Fitting an antibody Fv to a Spirosoma cytochrome c domain-containing protein

The surface covered by this antibody combined one face of a helix, a loop rich in aromatic and sulfur-containing side chains, a few strand residues and the tail of the chain. It belonged to a cytochrome c domain-containing protein from Spirosoma, and the sequence used may be just one domain of it. All structures and binding changes described here were computed by a model, not observed in experiments.

Target sequence: MKPLFIGLILVNLVTMSCRKNDDIGVGPYTTTIACGALNPAQNLPWLRSLIDQFNADIVRAATYKGETYIDLYAYHWSCMGCHIYRCDGSSVDMSQLPTADREEITSRLWSQEPYVLYKRSL

Starting antibody: VH: QVQLQQSGPELVRPGVSVKISCKGSGYTFTDFAIHWVKQSHAESLEWIGVILFKNGEANYNQKFKDKATMTVDISSSTAYLELARLTSEDSAIYYCARVDAETLQMAYWGQGTLVTVSS VL: DIVMTQTPKFLLVSAGDKVTITCKASQSVVFLLTWYQQKPGQSPKLLIYYASTRHTGVPDRFTGSGYGTDFTFTISTVQAEDLAVYFCQQPLSEPNTFGGGTKVEIK

Here is the predicted structure of the unmutated complex.
């Protein structure tokens, strides 16, 4: 997860992270930033809605060529690359992308050190 | 420990249906889904589909859409696979499997249920 | 559907030999490639995921590599207990698809 933080917001993130860690039911991902939002799984209405609609279990983010991509995954899906969105909530048709772009976006989203925005508590 | 226990072998005649079960233990069933996999012979595995315990939502491999029906019973922690209008091509071992939350791969498998369709 | 082509279909080897199995995908699966072991009379067992990551408890003699469409699974020094069928699988697209399997027998 290469572009986890914009350097200009470091101080604000730390302050928000400490306060959010005390909240019941918010979970360990409340200090994440994506799409201009702190805790985007809670605070981006389109993303929160999709998590609920799909019963999603894991949400990841990755940045590639200056654009952020959001991946939703649910244990009841068999497809690891079928629910990818842009920050405005529009879905990405991966079949329409050049092969190199599709491979890099997928590789970053499913990297061994992914930027996880939400993971359902087990 | 996570365990998936399947129902015993079925010997059936062509044209009937069979319903096999997969009972889970050692985890919270509403947190996960059950995958079903067909093994027609030692070197042939086919994914049938997946069903979520929480709400019964299912995704099917299109190949099995008219053959297989997956259901769940939350109260008994059991998933079911029903196979309709059996032919000799349906003779196989059928497995249930659960994804491991860390690897996101099917790491927990039932022992398999042998279905034999005899003419 | 992504077709997974696995070679060879059969290997007869001696204990201590190196086993190499190839899996080719009809389209890129990046590194999302899983290897299973199925011993006689048993269910599949997860060995390797994400092309090269060993599952917990899997011995070091089992390794995997590859990216895109071409993947390799290796048993560096095969043991009698490794008699099994080995399958590759892609979890990237629905339906998930498996390779045709490789049966490994030990002399």
């Amino acid at each position: 997860m290469k572009p986890l933080f914009i350097g200009l917001i470091l101080v604000n993130l730390v302050t928000m992270s400490c306060r959010k860690n005390d909240d019941i039911g918010v979970g360990p991902y409340t200090t994440t930033i994506a799409c201009g939002a702190l805790n985007p799984a809670q605070n981006l209405p389109w993303l929160r809605s999709l998590i609920d609609q799909f019963n999603a279990d894991i949400v990841r983010a990755a940045t590639y060529k200056g654009e952020t991509y959001i991946d939703l995954y649910a244990y009841h899906w068999s497809c690891m690359g079928c629910h990818i969105y842009r920050c405005d909530g529009s879905s990405v048709d991966m079949s329409q992308l050049p092969t190199a772009d599709r491979e890099e976006i997928t590789s970053r989203l499913w990297s061994q050190e992914p930027y996880v925005l939400y993971k359902r508590s087990l | 420990q996570v365990q998936l226990q399947q129902s015993g072998p079925e010997l059936v005649r062509p044209g009937v249906s069979v319903k096999i079960s997969c009972k889970g233990s050692g985890y919270t069933f509403t947190d996960f889904a059950i995958h079903w996999v067909k093994q027609s012979h030692a070197e042939s595995l086919e994914w049938i589909g997946v069903i979520l315990f929480k709400n019964g939502e299912a995704n099917y491999n299109q190949k099995f859409k008219d053959k297989a029906t997956m259901t769940v019973d939350i109260s008994s922690s059991t998933a079911y696979l029903e196979l309709a209008r059996l032919t000799s091509e349906d003779s196989a071992i059928y497995y249930c499997a659960r994804v491991d939350a860390e690897t996101l791969q099917m790491a927990y498998w039932g022992q398999g249920t042998l279905v034999t369709v005899s003419s | 559907d992504i077709v997974m082509t696995q070679t060879p279909k059969f290997l007869l080897v001696s204990a201590g030999d190196k086993v190499t199995i190839t899996c080719k995908a009809s389209q890129s699966v990046v590194f999302l490639l899983t290897w299973y072991q199925q011993k006689p009379g048993q269910s599949p067992k997860l060995l390797i995921y994400y092309a090269s990551t060993r599952h917990t408890g899997v011995p070091d003699r089992f390794t995997g590599s590859g990216y895109g469409t071409d993947f390799t699974f290796t048993i560096s020094t095969v043991q009698a207990e490794d008699l099994a069928v080995y399958f590759c699988q892609q979890p990237l697209s629905e339906p998930n698809t498996f390779g045709g399997g490789t049966k490994v027998e030990i002399k």

Antibody residues carry H: for the heavy chain or L: for the light chain, and target residues have no prefix. Numbering runs sequentially along each chain rather than following an antibody scheme. Each mutant was built on, and compared with, the best design so far, called the parent.

At the start, the heavy chain covered Y75, H76 and the tail residues R120 and L122, while H:L104 reached I58, Y73, Y75 and W110. CDR-L1 lay along the helix from E103 to W110, and CDR-L3 hydrogen bonded to the loop from S78 to G81.

The first mutant, L:S28->T, was about as likely to bind as the starting design, by the model. This CDR-L1 serine touched and hydrogen bonded to E103, and threonine, which keeps the hydroxyl, did the same. Nearby, L:L32 lost contact with W110. The extra methyl group seemed to offer nothing, and serine stayed.

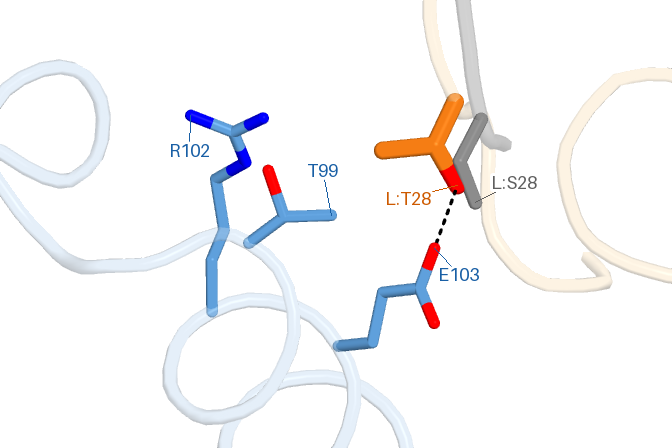
L:S28->T beside T99, R102 and E103, with the old side chain in gray, the new one in orange and target residues in blue. Each close-up shows one of several predicted models, with close polar atoms joined by dashes; a bond that most other predictions lack is treated as absent in the text.

H:L52->S, in CDR-H2, made binding more likely in the model's estimate. Both leucine and serine rested against H76, and H:K54 gained packing against N55. A smaller residue may have let the loop settle more comfortably, although the contacts offer little explanation. This mutant became the parent.

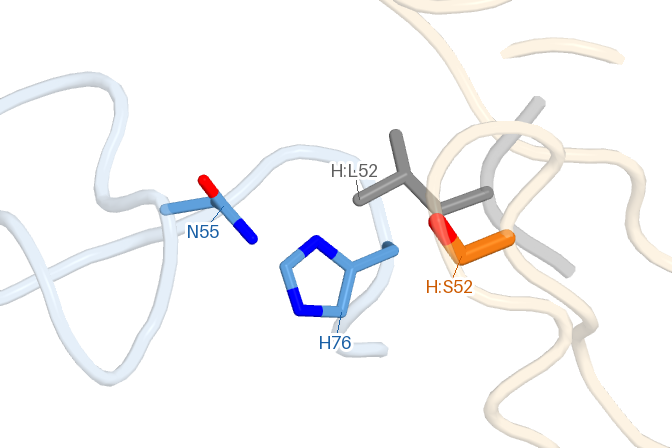
H:L52->S with target residues N55 and H76.

Pairing H:D31->Y with L:P91->Y gave a mutant predicted to be less likely to bind. In CDR-H1, tyrosine touched L122 just as the aspartate had. In CDR-L3, tyrosine still lay against M80 but lacked the proline's backbone hydrogen bond to it. L:L92 gained W110, while H:L104 lost it, L:V30 lost S107 and L:Y50 lost M80. A bulky ring at L:91 may have disturbed its neighbors, but neither mutation was tested alone. Both were dropped.

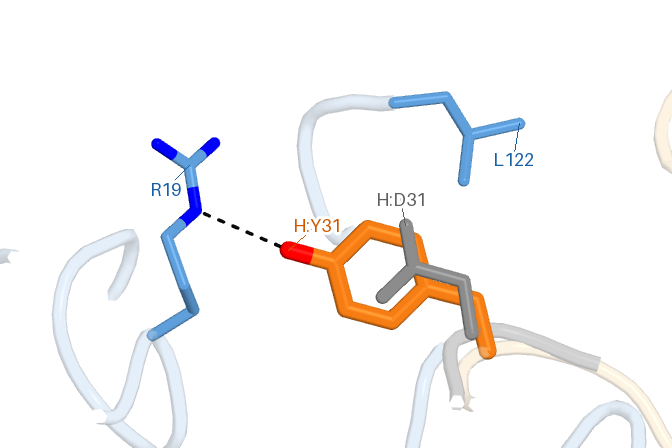
H:D31->Y with target residues R19 and L122.

With L:V30->Y, the model judged binding far less likely. The CDR-L1 valine had sat against E103, T106 and S107 on the helix. The mutant could not be placed on the target with confidence, so its contacts are uncertain. Plausibly a space that suited a compact valine could not take a tyrosine ring. The parent kept its valine.

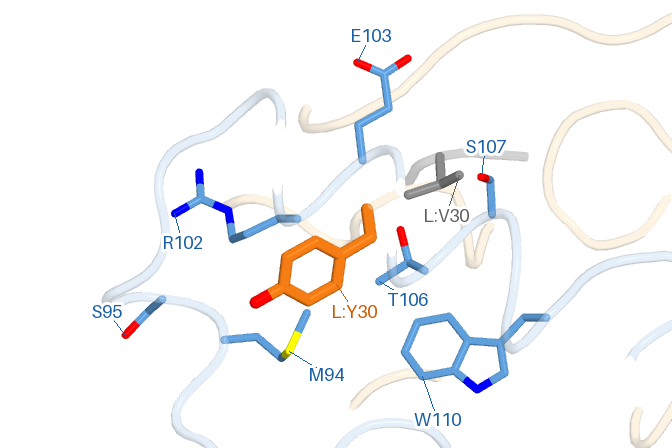
L:V30->Y with the helix residues E103, T106, S107 and W110 among those drawn.

The combination of H:D31->S and H:Q105->R left the predicted chance of binding about where it was. Serine only grazed D57, Y75 and L122, whereas aspartate had packed against L122. In CDR-H3, arginine leaned on M80, which glutamine had scarcely reached, and elsewhere L:V30 lost S107. The changes may have offset each other or simply mattered little. Neither was kept.

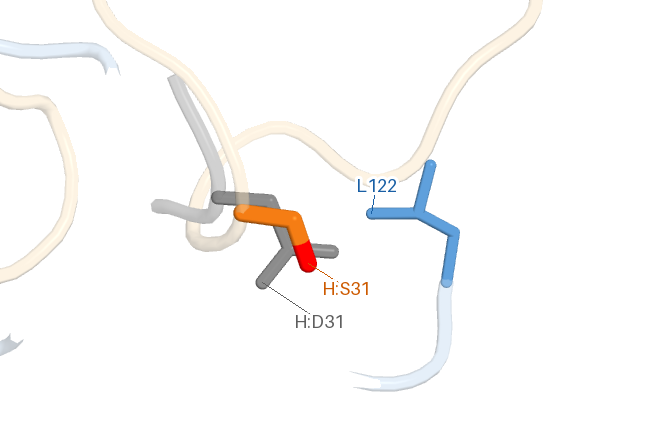
H:D31->S next to target residue L122.

L:L32->F was more likely to bind, by the model. In the parent, this CDR-L1 leucine touched only M80, while phenylalanine reached M80, T106 and W110. A flat, nonpolar ring suits methionine and tryptophan neighbors, and it probably filled the space between loop and helix better. H:L104 also gained M80 and L:Y67 formed a hydrogen bond to S107, though H:K54 lost its hydrogen bond to N55 and L:V30 its contact with S107. The mutation was carried forward.

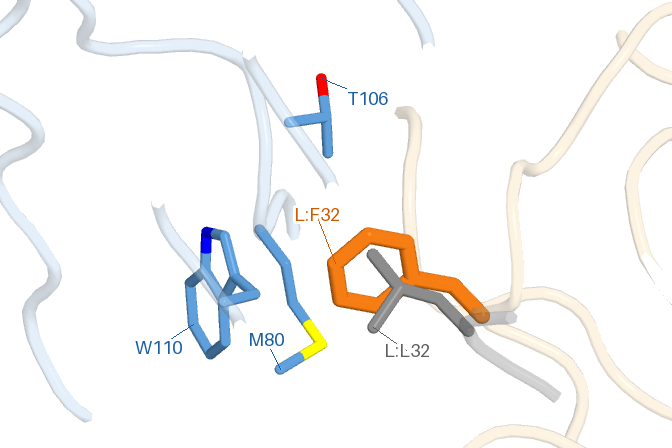
L:L32->F among M80, T106 and W110.

Together, H:F32->Y and L:P91->N made the antibody far less likely to bind, according to the model. The contacts do not explain this. Tyrosine in CDR-H1 met Y75 as phenylalanine had, and asparagine preserved both the packing and the backbone hydrogen bond with M80. H:D31 even gained a salt bridge and a backbone hydrogen bond with R120, and L:Y50 gained W110. Added polarity or the loss of proline's rigidity could have been costly, but the two mutations cannot be separated. Both were discarded.

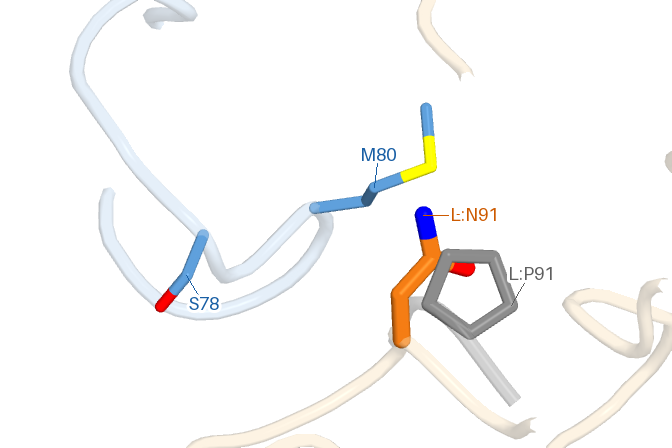
L:P91->N beside S78 and M80.

For L:S28->F with L:L92->S, the prediction was a lower chance of binding. Phenylalanine touched E103 but could not hydrogen bond to it as serine had. At L:92, in CDR-L3, the backbone kept its bond to M80 and lost the one to G81. L:V30 traded E103 for S107, H:H35 lost S78 and H:A101 lost Y75. Either missing hydrogen bond might have contributed, and the parent was retained.

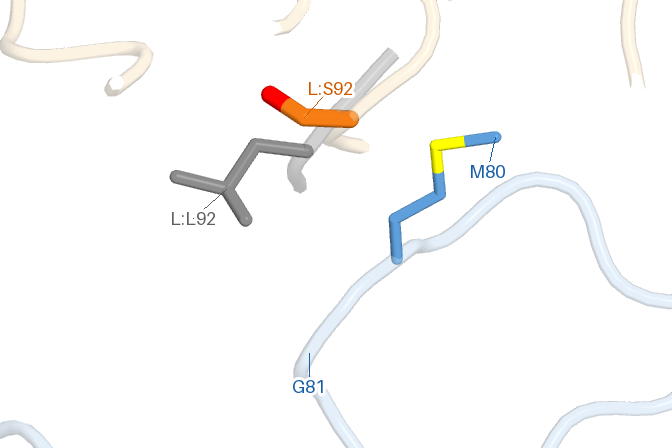
L:L92->S beside M80 and G81.

H:S52->P was neither clearly more nor less likely to bind, by the model. Proline lay against H76 just as serine did, suggesting that the serine hydroxyl had not been essential. Serine remained in place.

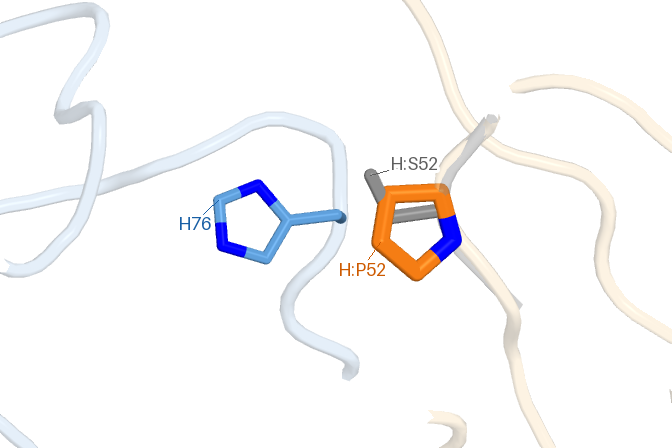
H:S52->P against target residue H76.

After L:F32->Y, binding was predicted to be far less likely. Phenylalanine had nestled among M80, T106 and W110, and the tyrosine mutant yielded no reliable bound arrangement. The only chemical difference was a hydroxyl, which may have been crowded or buried without a partner in this largely nonpolar spot. Phenylalanine stayed.

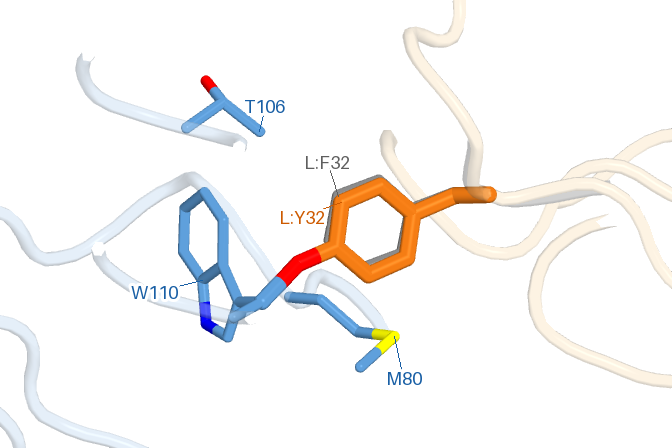
L:F32->Y with M80, T106 and W110.

The double mutant H:A33->G and H:S52->Y came out far more likely to bind in the model. Alanine in CDR-H1 had pressed on H76, whereas glycine only brushed Y75 and H76. Tyrosine kept the H76 contact and added a hydrogen bond to N55. H:K54 lost its packing on N55, but also no longer sat close to the similarly charged R120. Removing the alanine methyl may have made room for a ring able to cover the histidine and reach the asparagine. Credit belongs to the pair, which became the new parent.

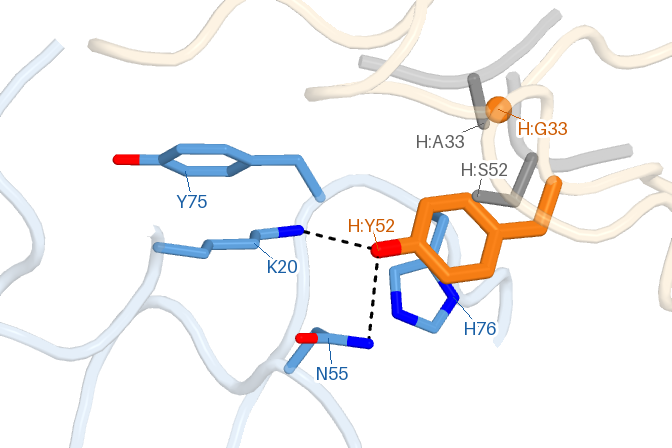
H:S52->Y and H:A33->G with K20, N55, Y75 and H76.

The model rated L:N96->L far less likely to bind. This CDR-L3 asparagine had hydrogen bonded to the backbone of S78, and leucine could only rest against that residue. H:K54 regained N55, to no apparent benefit. Leucine is similar in size but has no polar group, so it probably left the target backbone without a partner. Asparagine was kept.

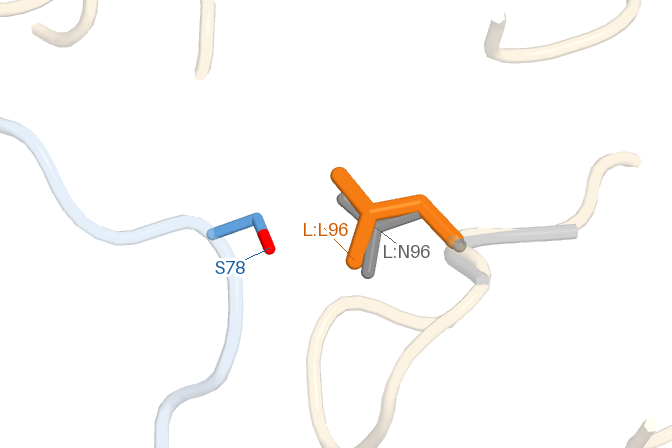
L:N96->L beside target residue S78.

L:L92->I made little difference to the modelled likelihood of binding. The backbone kept its hydrogen bond to G81 and lost the one to M80, while H:Y52 gained packing on N55 and L:S28 a backbone hydrogen bond to R102. These shifts may have roughly balanced, and the parent was unchanged.

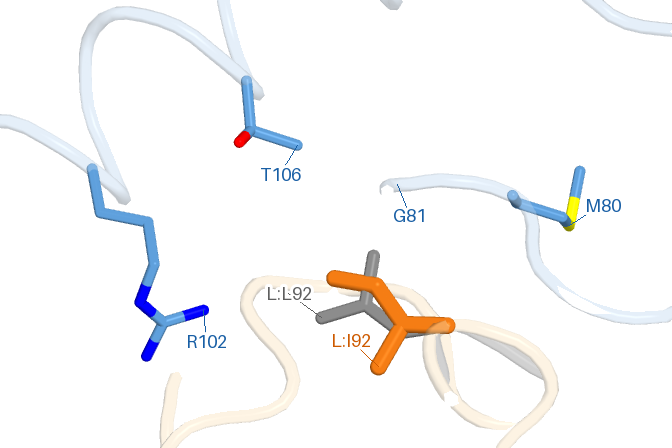
L:L92->I with M80, G81, R102 and T106.

L:S28->R was also about as likely to bind as the parent, by the model. Arginine replaced the hydrogen bond to E103 with a salt bridge, and L:L92 gained packing on M80. However, H:Y52 lost its bond to N55, and both H:L104's packing and L:P91's backbone bond with M80 disappeared. A natural charge pairing brought no net gain, and this mutant was not adopted.

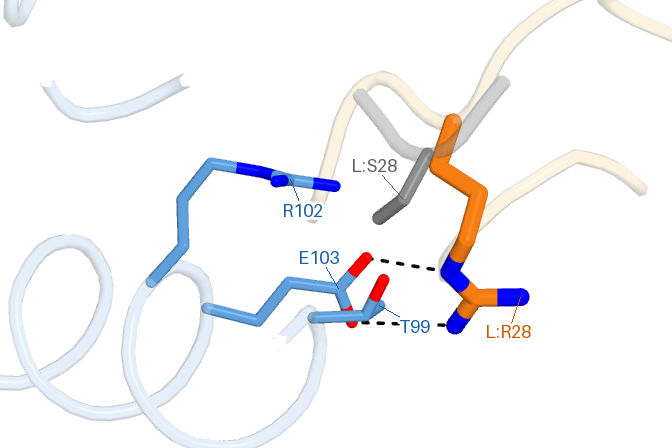
L:S28->R beside T99, R102 and E103.

Combining L:S28->R with L:L92->Y produced a mutant more likely to bind, as the model saw it. Arginine again formed the E103 salt bridge. Tyrosine kept the backbone bond to M80, gave up the one to G81 and packed against the methionine. H:D31 gained packing and a backbone hydrogen bond with R120, and H:F32 reached L122. The H:L104 packing and L:P91 bond with M80 were again lost, as was the L:Y67 bond to S107. Since arginine alone had been neutral, the tyrosine probably made the difference, perhaps with the arginine's help. Both were kept.

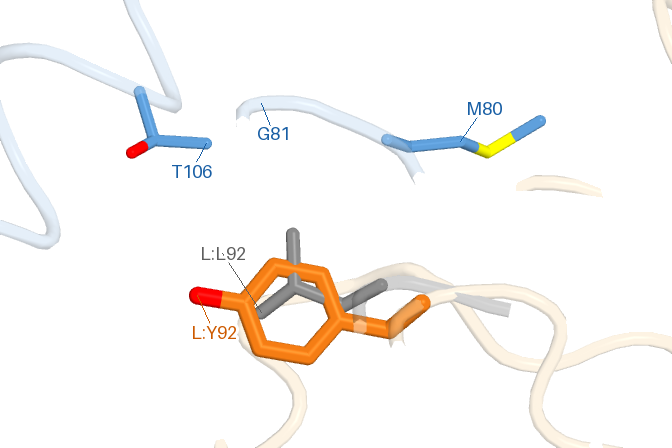
L:L92->Y with M80, G81 and T106.

That mutant was the best design overall, carrying H:A33->G, H:L52->Y, L:S28->R, L:L32->F and L:L92->Y. By the model, it was far more likely to bind than the starting antibody, and its interface was predicted with confidence.

Final antibody: VH: QVQLQQSGPELVRPGVSVKISCKGSGYTFTDFGIHWVKQSHAESLEWIGVIYFKNGEANYNQKFKDKATMTVDISSSTAYLELARLTSEDSAIYYCARVDAETLQMAYWGQGTLVTVSS VL: DIVMTQTPKFLLVSAGDKVTITCKASQRVVFFLTWYQQKPGQSPKLLIYYASTRHTGVPDRFTGSGYGTDFTFTISTVQAEDLAVYFCQQPYSEPNTFGGGTKVEIK

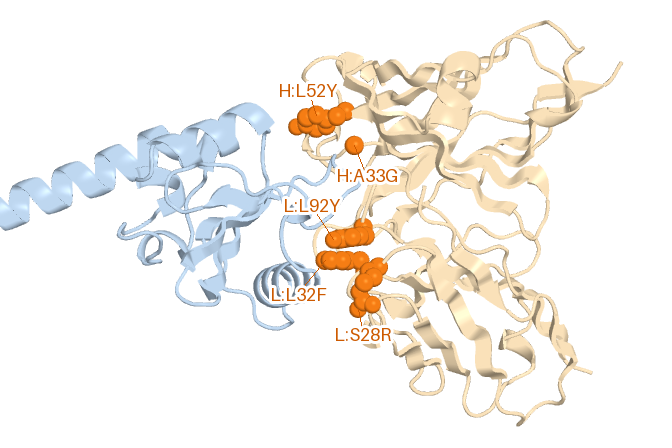
The whole final complex, with the target in pale blue, the binder in pale orange and side chains that differ from the start as orange spheres.

For this target, the predictions favor nonpolar and aromatic cover over M80 and W110, with phenylalanine at L:32 and tyrosine at L:92, the latter tested alongside L:R28. H:L104 and L:F31 also covered W110, though neither was varied. Near H76 and N55, they favor tyrosine at H:52 paired with glycine at H:33. They also favor a compact L:V30 against the helix and a polar L:N96 for the S78 backbone. Opposite E103, serine, threonine and arginine all served at L:28.

The predictions argue against tyrosine at L:30 or L:32 and against leucine at L:96. Proline looks the safer choice at L:91, although its replacements were only tested together with other mutations.